# Mutating a minibinder against a Micromonospora DUF6194 protein

The target was a DUF6194 domain-containing protein from Micromonospora.

Target sequence: MAFDTAPPPPTADDFAERIRALPDVAVVVADEASGAPEVAWGWRFFYVGPDRRLPFATLGESDMTGYDEESRLHRPGVFRLNLDLGRREFERVVGYPPARFADHRASIDFAVLDELLPNPLYGSAGWASVLNPGPRSLAEVERLIAYAHRRARHRRGSARDRSAP

Starting binder sequence: MDINKIKFKLIFVAGDLIFLKDVETGDEFAAQIIYNKGYYAKLSLLQPGKPPKYVAIMTLEELEELFKKNGIDYDVRKIVR

A model of the two together, with the target as the first chain:
């Protein structure tokens, strides 16, 4: 093929390896050994440090029946990378703040590949998603992985933080 | 279903999905933290091979009380910002 000069798009495992290699990252794979219910098996959760309260990234290769089906992850080779971007970066990437996600939700096709979108479940919390990052999104996705990781590390350092009266 | 009579154990946390188990029956539940003009929790019963069955909607305060009653040392406020 005359246009087959680009490297193949990264796989789910490629992203998992890259994210795991970032400083102070812990990975939980949802499976029987981790105690996860079967609906979540196969999903991977990425955390900064030992705290398991809030991942900064997740990666899914199958639907969670009844919870997360709009990306149709049952399709062979399809995966969704999810990133906690917070309010400002979500708005920069998506074009509106997380508080406005509900207003836009009905117009979004959450099954489109290689496009940064609000996360179907957690868009209102500042999460964005992308299925199978490729030529359109890969460079930005790589930047956002690093961003989400730095943000998560900063929050740990500042966690005494925002819970005051 | 009377969730106040169930003895819950925390089994897994996946972001805003908090998975619980009835220690007597082995039934598994998900408490899903949802934002819609404020945060709340939706509790569902997991059903093998079927969509989850709705059980209850709770304020975060009610979810905290449920956790305290069941000896679950997990701060649900850290999920929301």
């Amino acid at each position: 093929m005359a246009f087959d000069t680009a490297p193949p798009p990264p796989t789910a495992d490629d992203f998992a390896e890259r994210i795991r290699a970032l400083p102070d990252v812990a990975v939980v794979v949802a499976d029987e050994a981790s105690g996860a219910p079967e609906v979540a098996w196969g999903w991977r959760f990425f955390y900064v440090g030992p705290d398991r309260r809030l991942p900064f990234a997740t990666l899914g290769e199958s639907d969670m029946t009844g919870y997360d089906e709009e990306s149709r992850l049952h399709r062979p080779g399809v995966f969704r990378l999810n990133l906690d971007l917070g309010r400002r970066e979500f708005e920069r990437v998506v074009g509106y703040p997380p508080a406005r996600f509900a207003d836009h939700r009905a117009s979004i096709d959450f099954a489109v590949l290689d496009e940064l979108l609000p996360n179907p479940l957690y868009g209102s919390a500042g999460w964005a998603s992308v299925l199978n990052p490729g030529p359109r999104s890969l460079a930005e996705v790589e930047r956002l992985i690093a961003y989400a990781h730095r943000r998560a590390r900063h929050r740990r350092g500042s966690a005494r933080d925002r819970s005051a009266p | 279903m009377d969730i106040n009579k169930i003895k819950f154990k925390l089994i897994f946390v996946a972001g805003d999905l908090i998975f619980l188990k009835d220690v007597e029956t082995g039934d598994e539940f998900a408490a899903q933290i949802i934002y819609n003009k404020g945060y709340y929790a939706k509790l569902s019963l997991l059903q093998p091979g079927k969509p989850p069955k709705y059980v209850a909607i709770m304020t975060l305060e009610e979810l905290e009380e449920l956790f305290k009653k069941n000896g679950i040392d997990y701060d649900v406020r850290k999920i929301v910002r």

Nothing here was measured experimentally; all structures and binding effects were computational predictions.

## The binder's second and third strands

The first variant carried Q32E. Binder Q32, on the third strand, only grazed target Y67 and L121. Compared with the starting design, its predicted binding was judged worse. The variant could not be placed reliably on the target, so no contacts could explain the result, though a charge may have been unwelcome beside those largely nonpolar residues.

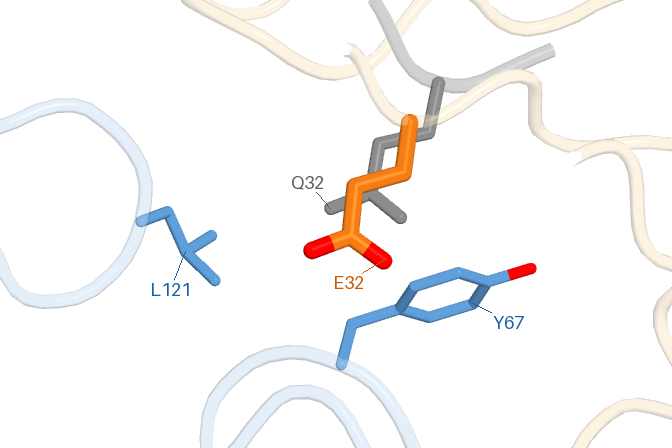
Q32E near target Y67 and L121, with the old side chain in gray, the new one in orange and target residues in blue. Throughout, dashed lines are the polar contacts of just the one model drawn; a bond that most other predictions lack is treated as absent in the text.

F19Q changed a second-strand phenylalanine that rested against target P37, V39 and A40. In a word, the prediction was worse. Again, no trustworthy model of the complex emerged. A polar amide was probably a poor substitute for an aromatic ring on this hydrophobic patch.

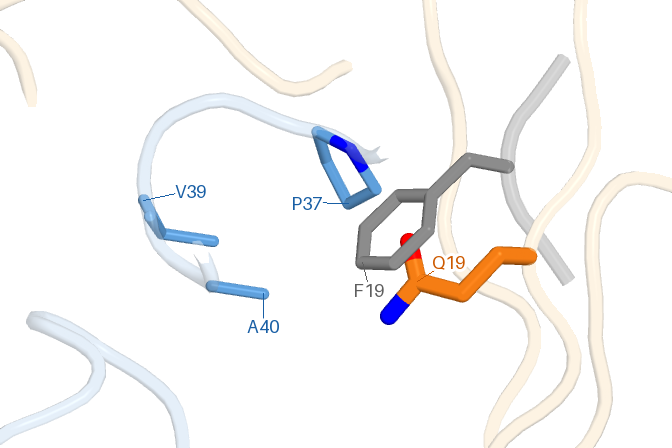
F19Q with target P37, V39 and A40.

## The C-terminal loop and the third strand

K78I replaced a binder loop lysine that lay close to another positive charge, target R53. The predicted strength of binding grew greatly, and this became the best design so far. I78 packed against target R53 and L54. Elsewhere, hydrogen bonds appeared from binder D16 and the A14 backbone to target Y122, and from binder Y39 to the backbone of target S124. The mutation likely relieved charge repulsion while adding nonpolar contact, since even arginine offers a hydrocarbon stem to lean on.

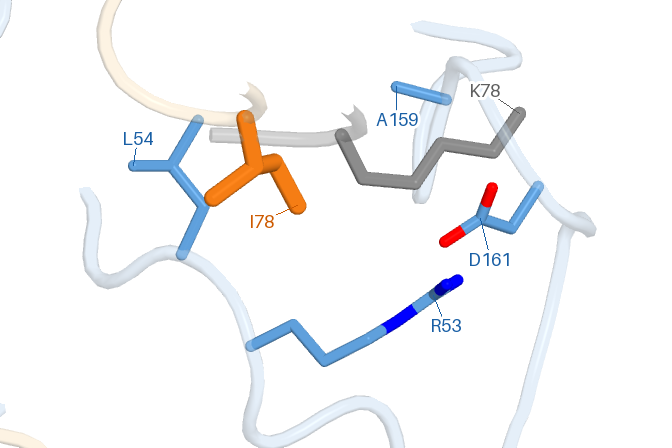
K78I with target R53, L54, A159 and D161.

D75H, made with K78I in place, altered a binder loop residue that had no lasting contact with the target. Predicted recognition of the target was poorer. H75 found no steady partner either. Binder Q32 settled against target Y67, but binder Y39, S44 and Y74 lost their hydrogen bonds to target S124, Y67 and R53, respectively, suggesting an indirect effect.

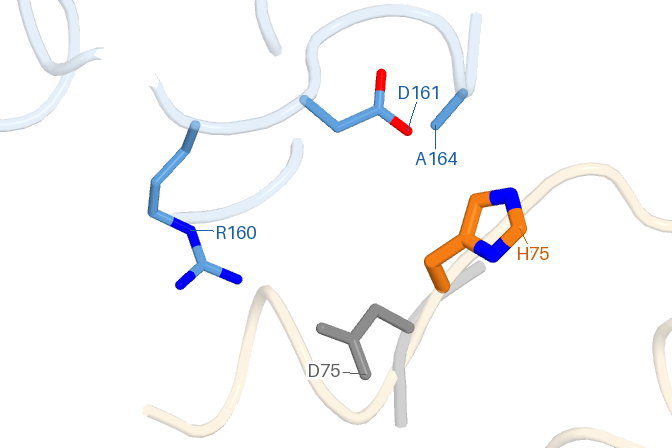
D75H with target R160, D161 and A164.

Q32E was then tried on the K78I background, where binder Q32 still only brushed target Y67 and L121. Against the best design so far, its modelled binding was judged far worse. E32 kept just a glancing contact with Y67, and binder I79 came away from target Y122. Both results for this mutation fitted the idea that a carboxylate gave up some surrounding water here without finding a positive partner.

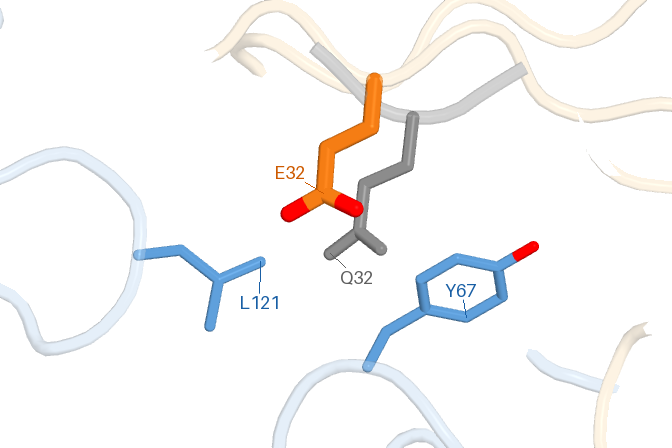
Q32E with target Y67 and L121.

R81Q changed the binder's last residue, which in the best design so far made only faint contact with target R155. The predicted outcome could be summed up as worse. Q81 touched R155 just as lightly. Binder I11 gained packing against target P37, but the hydrogen bond from binder Y39 to target S124 and the contact of binder I79 with target Y122 disappeared. Removing a positive charge near an arginine was evidently no general recipe, and the local contacts did not explain the decline.

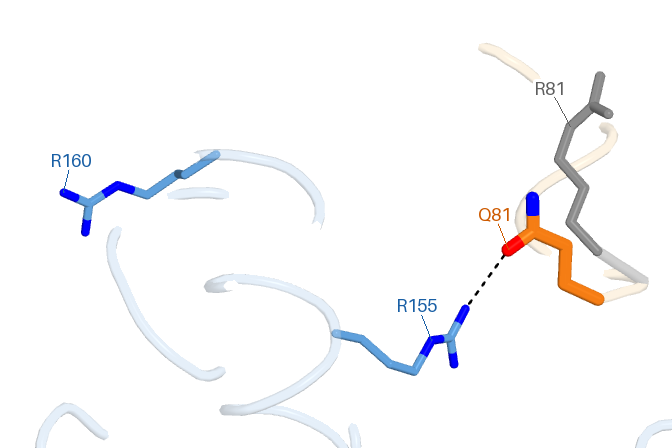
R81Q with target R155 and R160.

I78Y put an aromatic ring where the binder's isoleucine lay against target R53 and L54. The computed strength of binding shrank. Y78 kept both contacts and added a hydrogen bond to R53, yet binder Y39 and I79 again lost their respective links to target S124 and Y122. Perhaps the compact isoleucine let the rest of the interface seat better. An extra hydrogen bond has to be weighed against what is lost elsewhere.

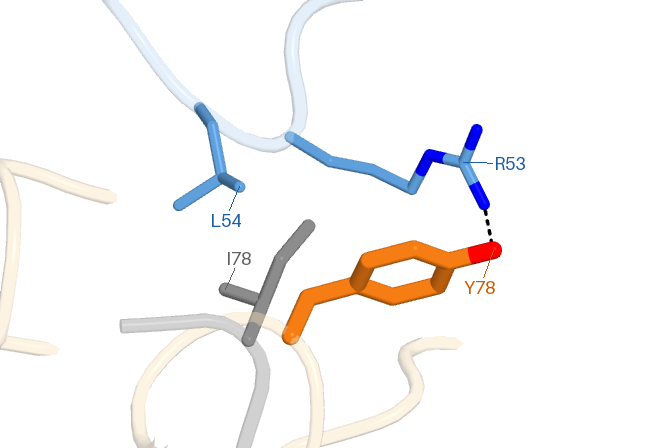
I78Y with target R53 and L54.

## The first strand

A14P replaced a binder alanine that sat against target F45 and hydrogen-bonded through its backbone to target Y122. Modelled recognition of the target was far poorer. The binder shifted, leaving P14 only skimming target L121, Y122 and S124. Binder F12 pulled away from target V28 and A30, and binder D16 lost its hydrogen bond to Y122. Proline restricts backbone geometry and lacks an amide hydrogen, so it probably distorted this stretch of strand.

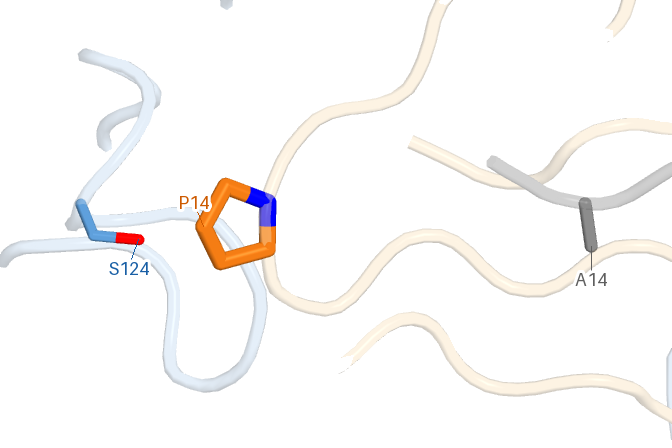
A14P near target S124, with the old binder laid onto the new pose.

## Position 75 in the C-terminal loop

D75S placed a small, neutral side chain at the binder aspartate that lacked a steady target partner. Set beside the best design so far, its predicted binding was judged worse. S75 made no lasting contact either, and binder I79 lost its packing against target Y122. The contacts offered no direct explanation.

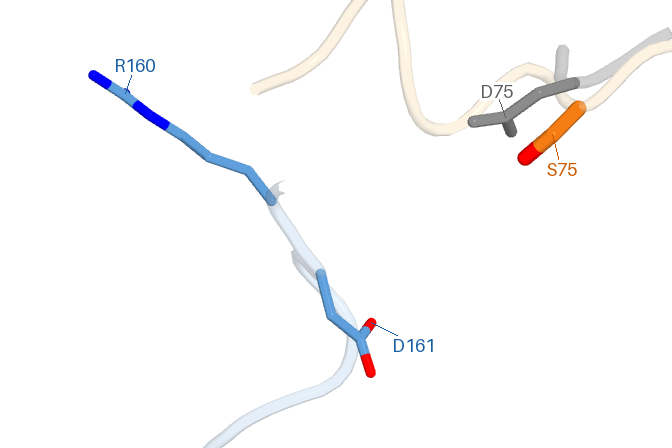
D75S with target R160 and D161.

D75I tried a branched hydrophobic residue at the same unengaged position. Put briefly, the prediction was far worse. I75 also failed to engage the target, and the binder moved. Binder Y35 and Y39 lost their contacts with target S124, and binder S44 its hydrogen bond to target Y67. With histidine, serine and isoleucine all disfavored, the aspartate may have shaped its loop or supplied a useful negative charge near the target's arginines.

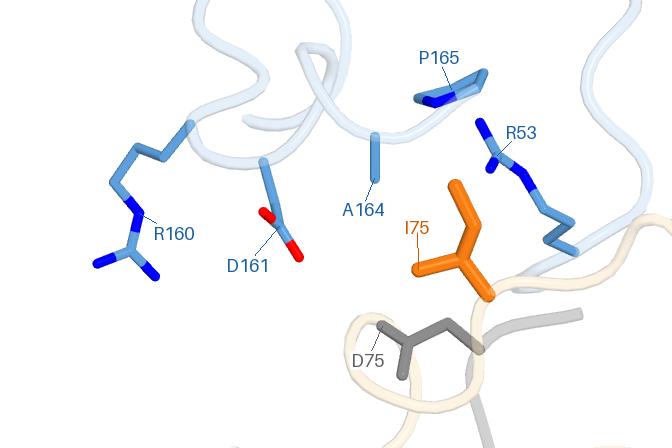
D75I with target R53, R160, D161, A164 and P165.

## The fourth strand

Y39W enlarged the binder tyrosine that hydrogen-bonded to the backbone of target S124. The expected strength of binding grew, and Y39W joined K78I in the best design so far. W39 gave up the hydrogen bond and instead lay against target S124 and A125. Its broad indole ring probably gained more by covering these small residues than the single polar link had supplied.

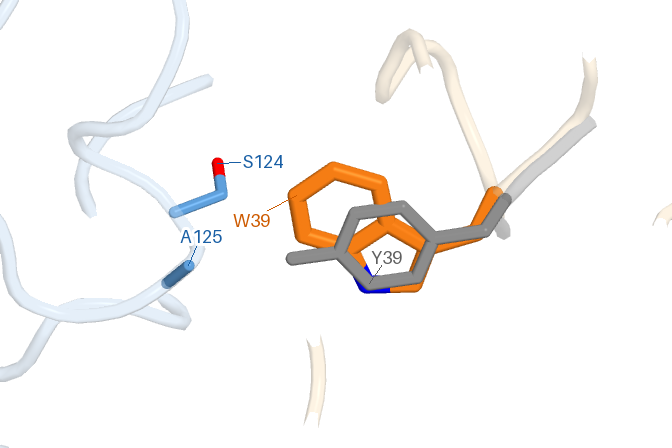
Y39W with target S124 and A125.

W39H exchanged that tryptophan, resting on target S124 and A125, for a smaller, more polar ring. Predicted recognition of the target was far poorer. H39 held no steady contact. Binder Y35 gained target A125 but lost A102, and binder I79 left target Y122. Histidine seemed too short to reproduce either tyrosine's hydrogen bond or tryptophan's packing.

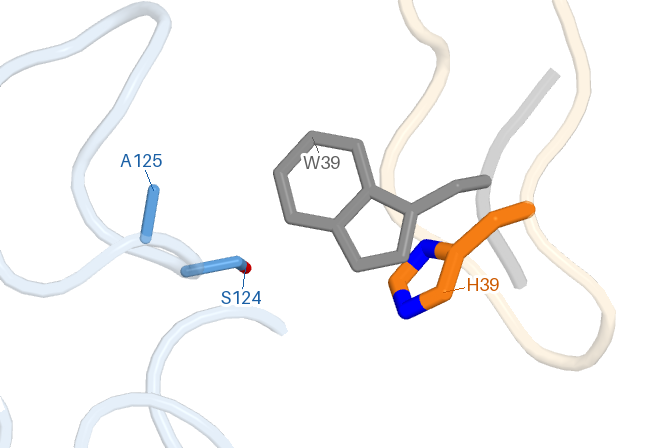
W39H with target S124 and A125.

## The loop between the first two strands

G15V added a side chain to a binder glycine that scarcely reached target F45 and Y122. Against the best design so far, its computed binding was judged far better, and the mutation was carried forward. V15 nestled against target P55, Y122 and W127. Binder E28 also gained contact with target P37, while binder S44 lost its hydrogen bond to target Y67. Valine likely filled a hydrophobic hollow that glycine had left empty.

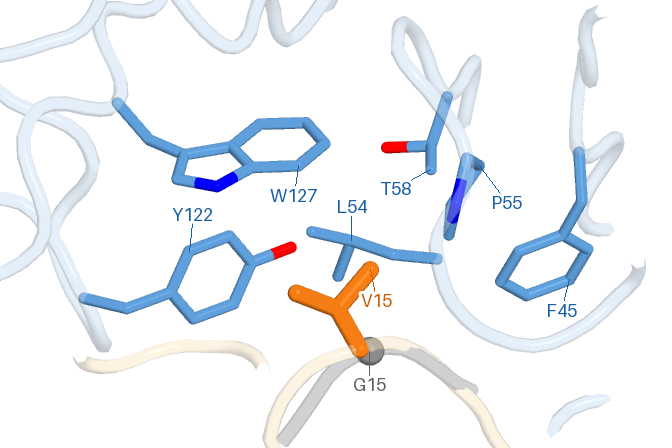
G15V with target F45, L54, P55, T58, Y122 and W127.

V15M lengthened the binder side chain that now touched target P55, Y122 and W127. In a word, the predicted effect was neutral, and valine stayed. M15 kept those partners and also reached target L54 and T58. Binder I11 and W39 gained packing against target P37 and Y122, respectively, and binder Q32 hydrogen-bonded to the backbone of target Y67, but binder Y74 no longer packed against target R53. That loss, or the cost of ordering a flexible methionine, may have offset the additions.

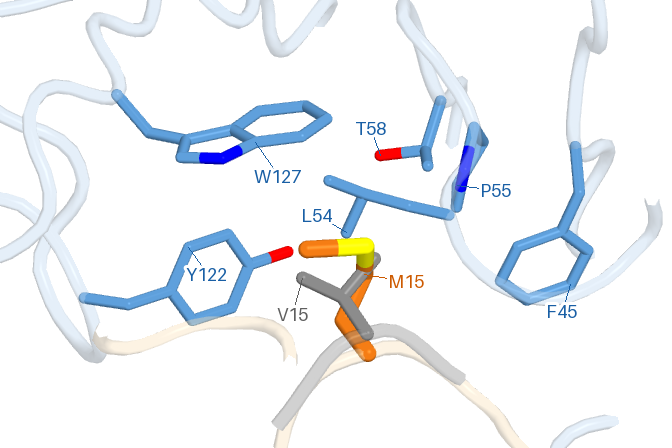
V15M with target F45, L54, P55, T58, Y122 and W127.

V15D put a charged residue of similar size where the binder's valine met target P55, Y122 and W127. The predicted strength of binding shrank sharply. D15 still touched Y122 and W127, and it hydrogen-bonded to target T58 and, through its backbone, to Y122. However, binder F12 lost target A30 and S34, and binder Q32 lost target Y67. The hydrogen bonds probably could not repay the cost of burying a charge in a hollow that suited valine and methionine.

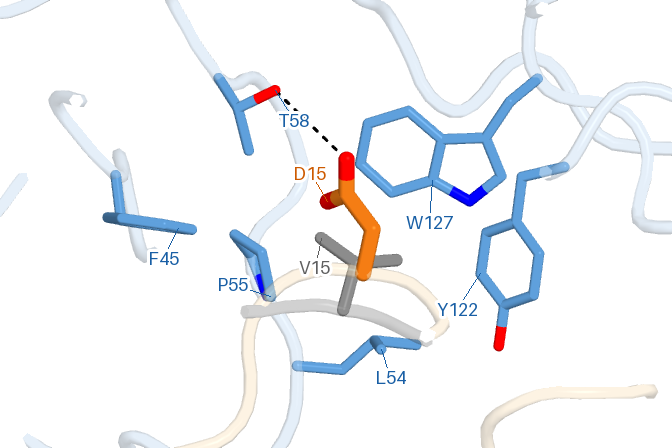
V15D with target F45, L54, P55, T58, Y122 and W127.

## The whole interface

The best design overall was G15V+Y39W+K78I. It was predicted to bind far better than the starting design, with a confidently modelled interface.

Final binder sequence: MDINKIKFKLIFVAVDLIFLKDVETGDEFAAQIIYNKGWYAKLSLLQPGKPPKYVAIMTLEELEELFKKNGIDYDVRIIVR

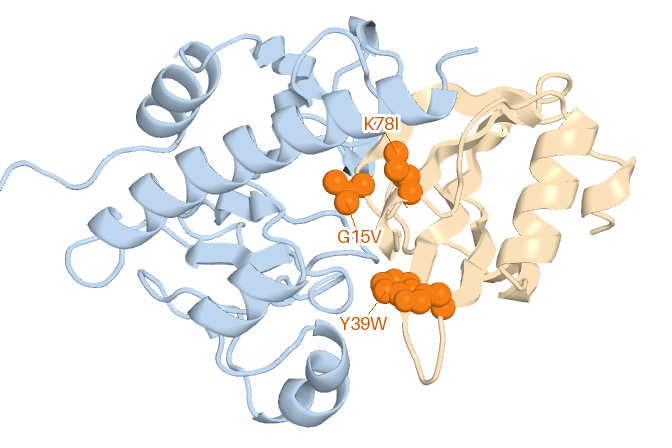
The final complex, with the target in pale blue, the binder in pale orange and the side chains of G15V+Y39W+K78I as orange spheres.

Against this target, the predictions favored well-fitted nonpolar side chains at three binder positions. Position 15 did best with valine or methionine against target P55, Y122 and W127. Position 39 preferred a large aromatic ring over target S124 and A125, and position 78 a compact, uncharged side chain beside target R53 and L54.

They also favored keeping binder F19 on the target's P37, V39 and A40 patch, A14 against target F45, and neutral Q32 beside target Y67. Much of the remaining modelled interface came from binder F12 on the patch around target V28 and F45, binder L17, A30, L46 and P52 around target Y67, and binder D16, Y35 and Y74 against target Y122, S124 and R53, respectively, although no mutation tested these.

The predictions disfavored negative charge at binder positions 15 and 32, proline at 14, glutamine at 19, histidine at 39, and lysine or tyrosine at 78. They also favored retaining binder D75 and R81, a reminder that a residue with little direct contact is not necessarily free to change.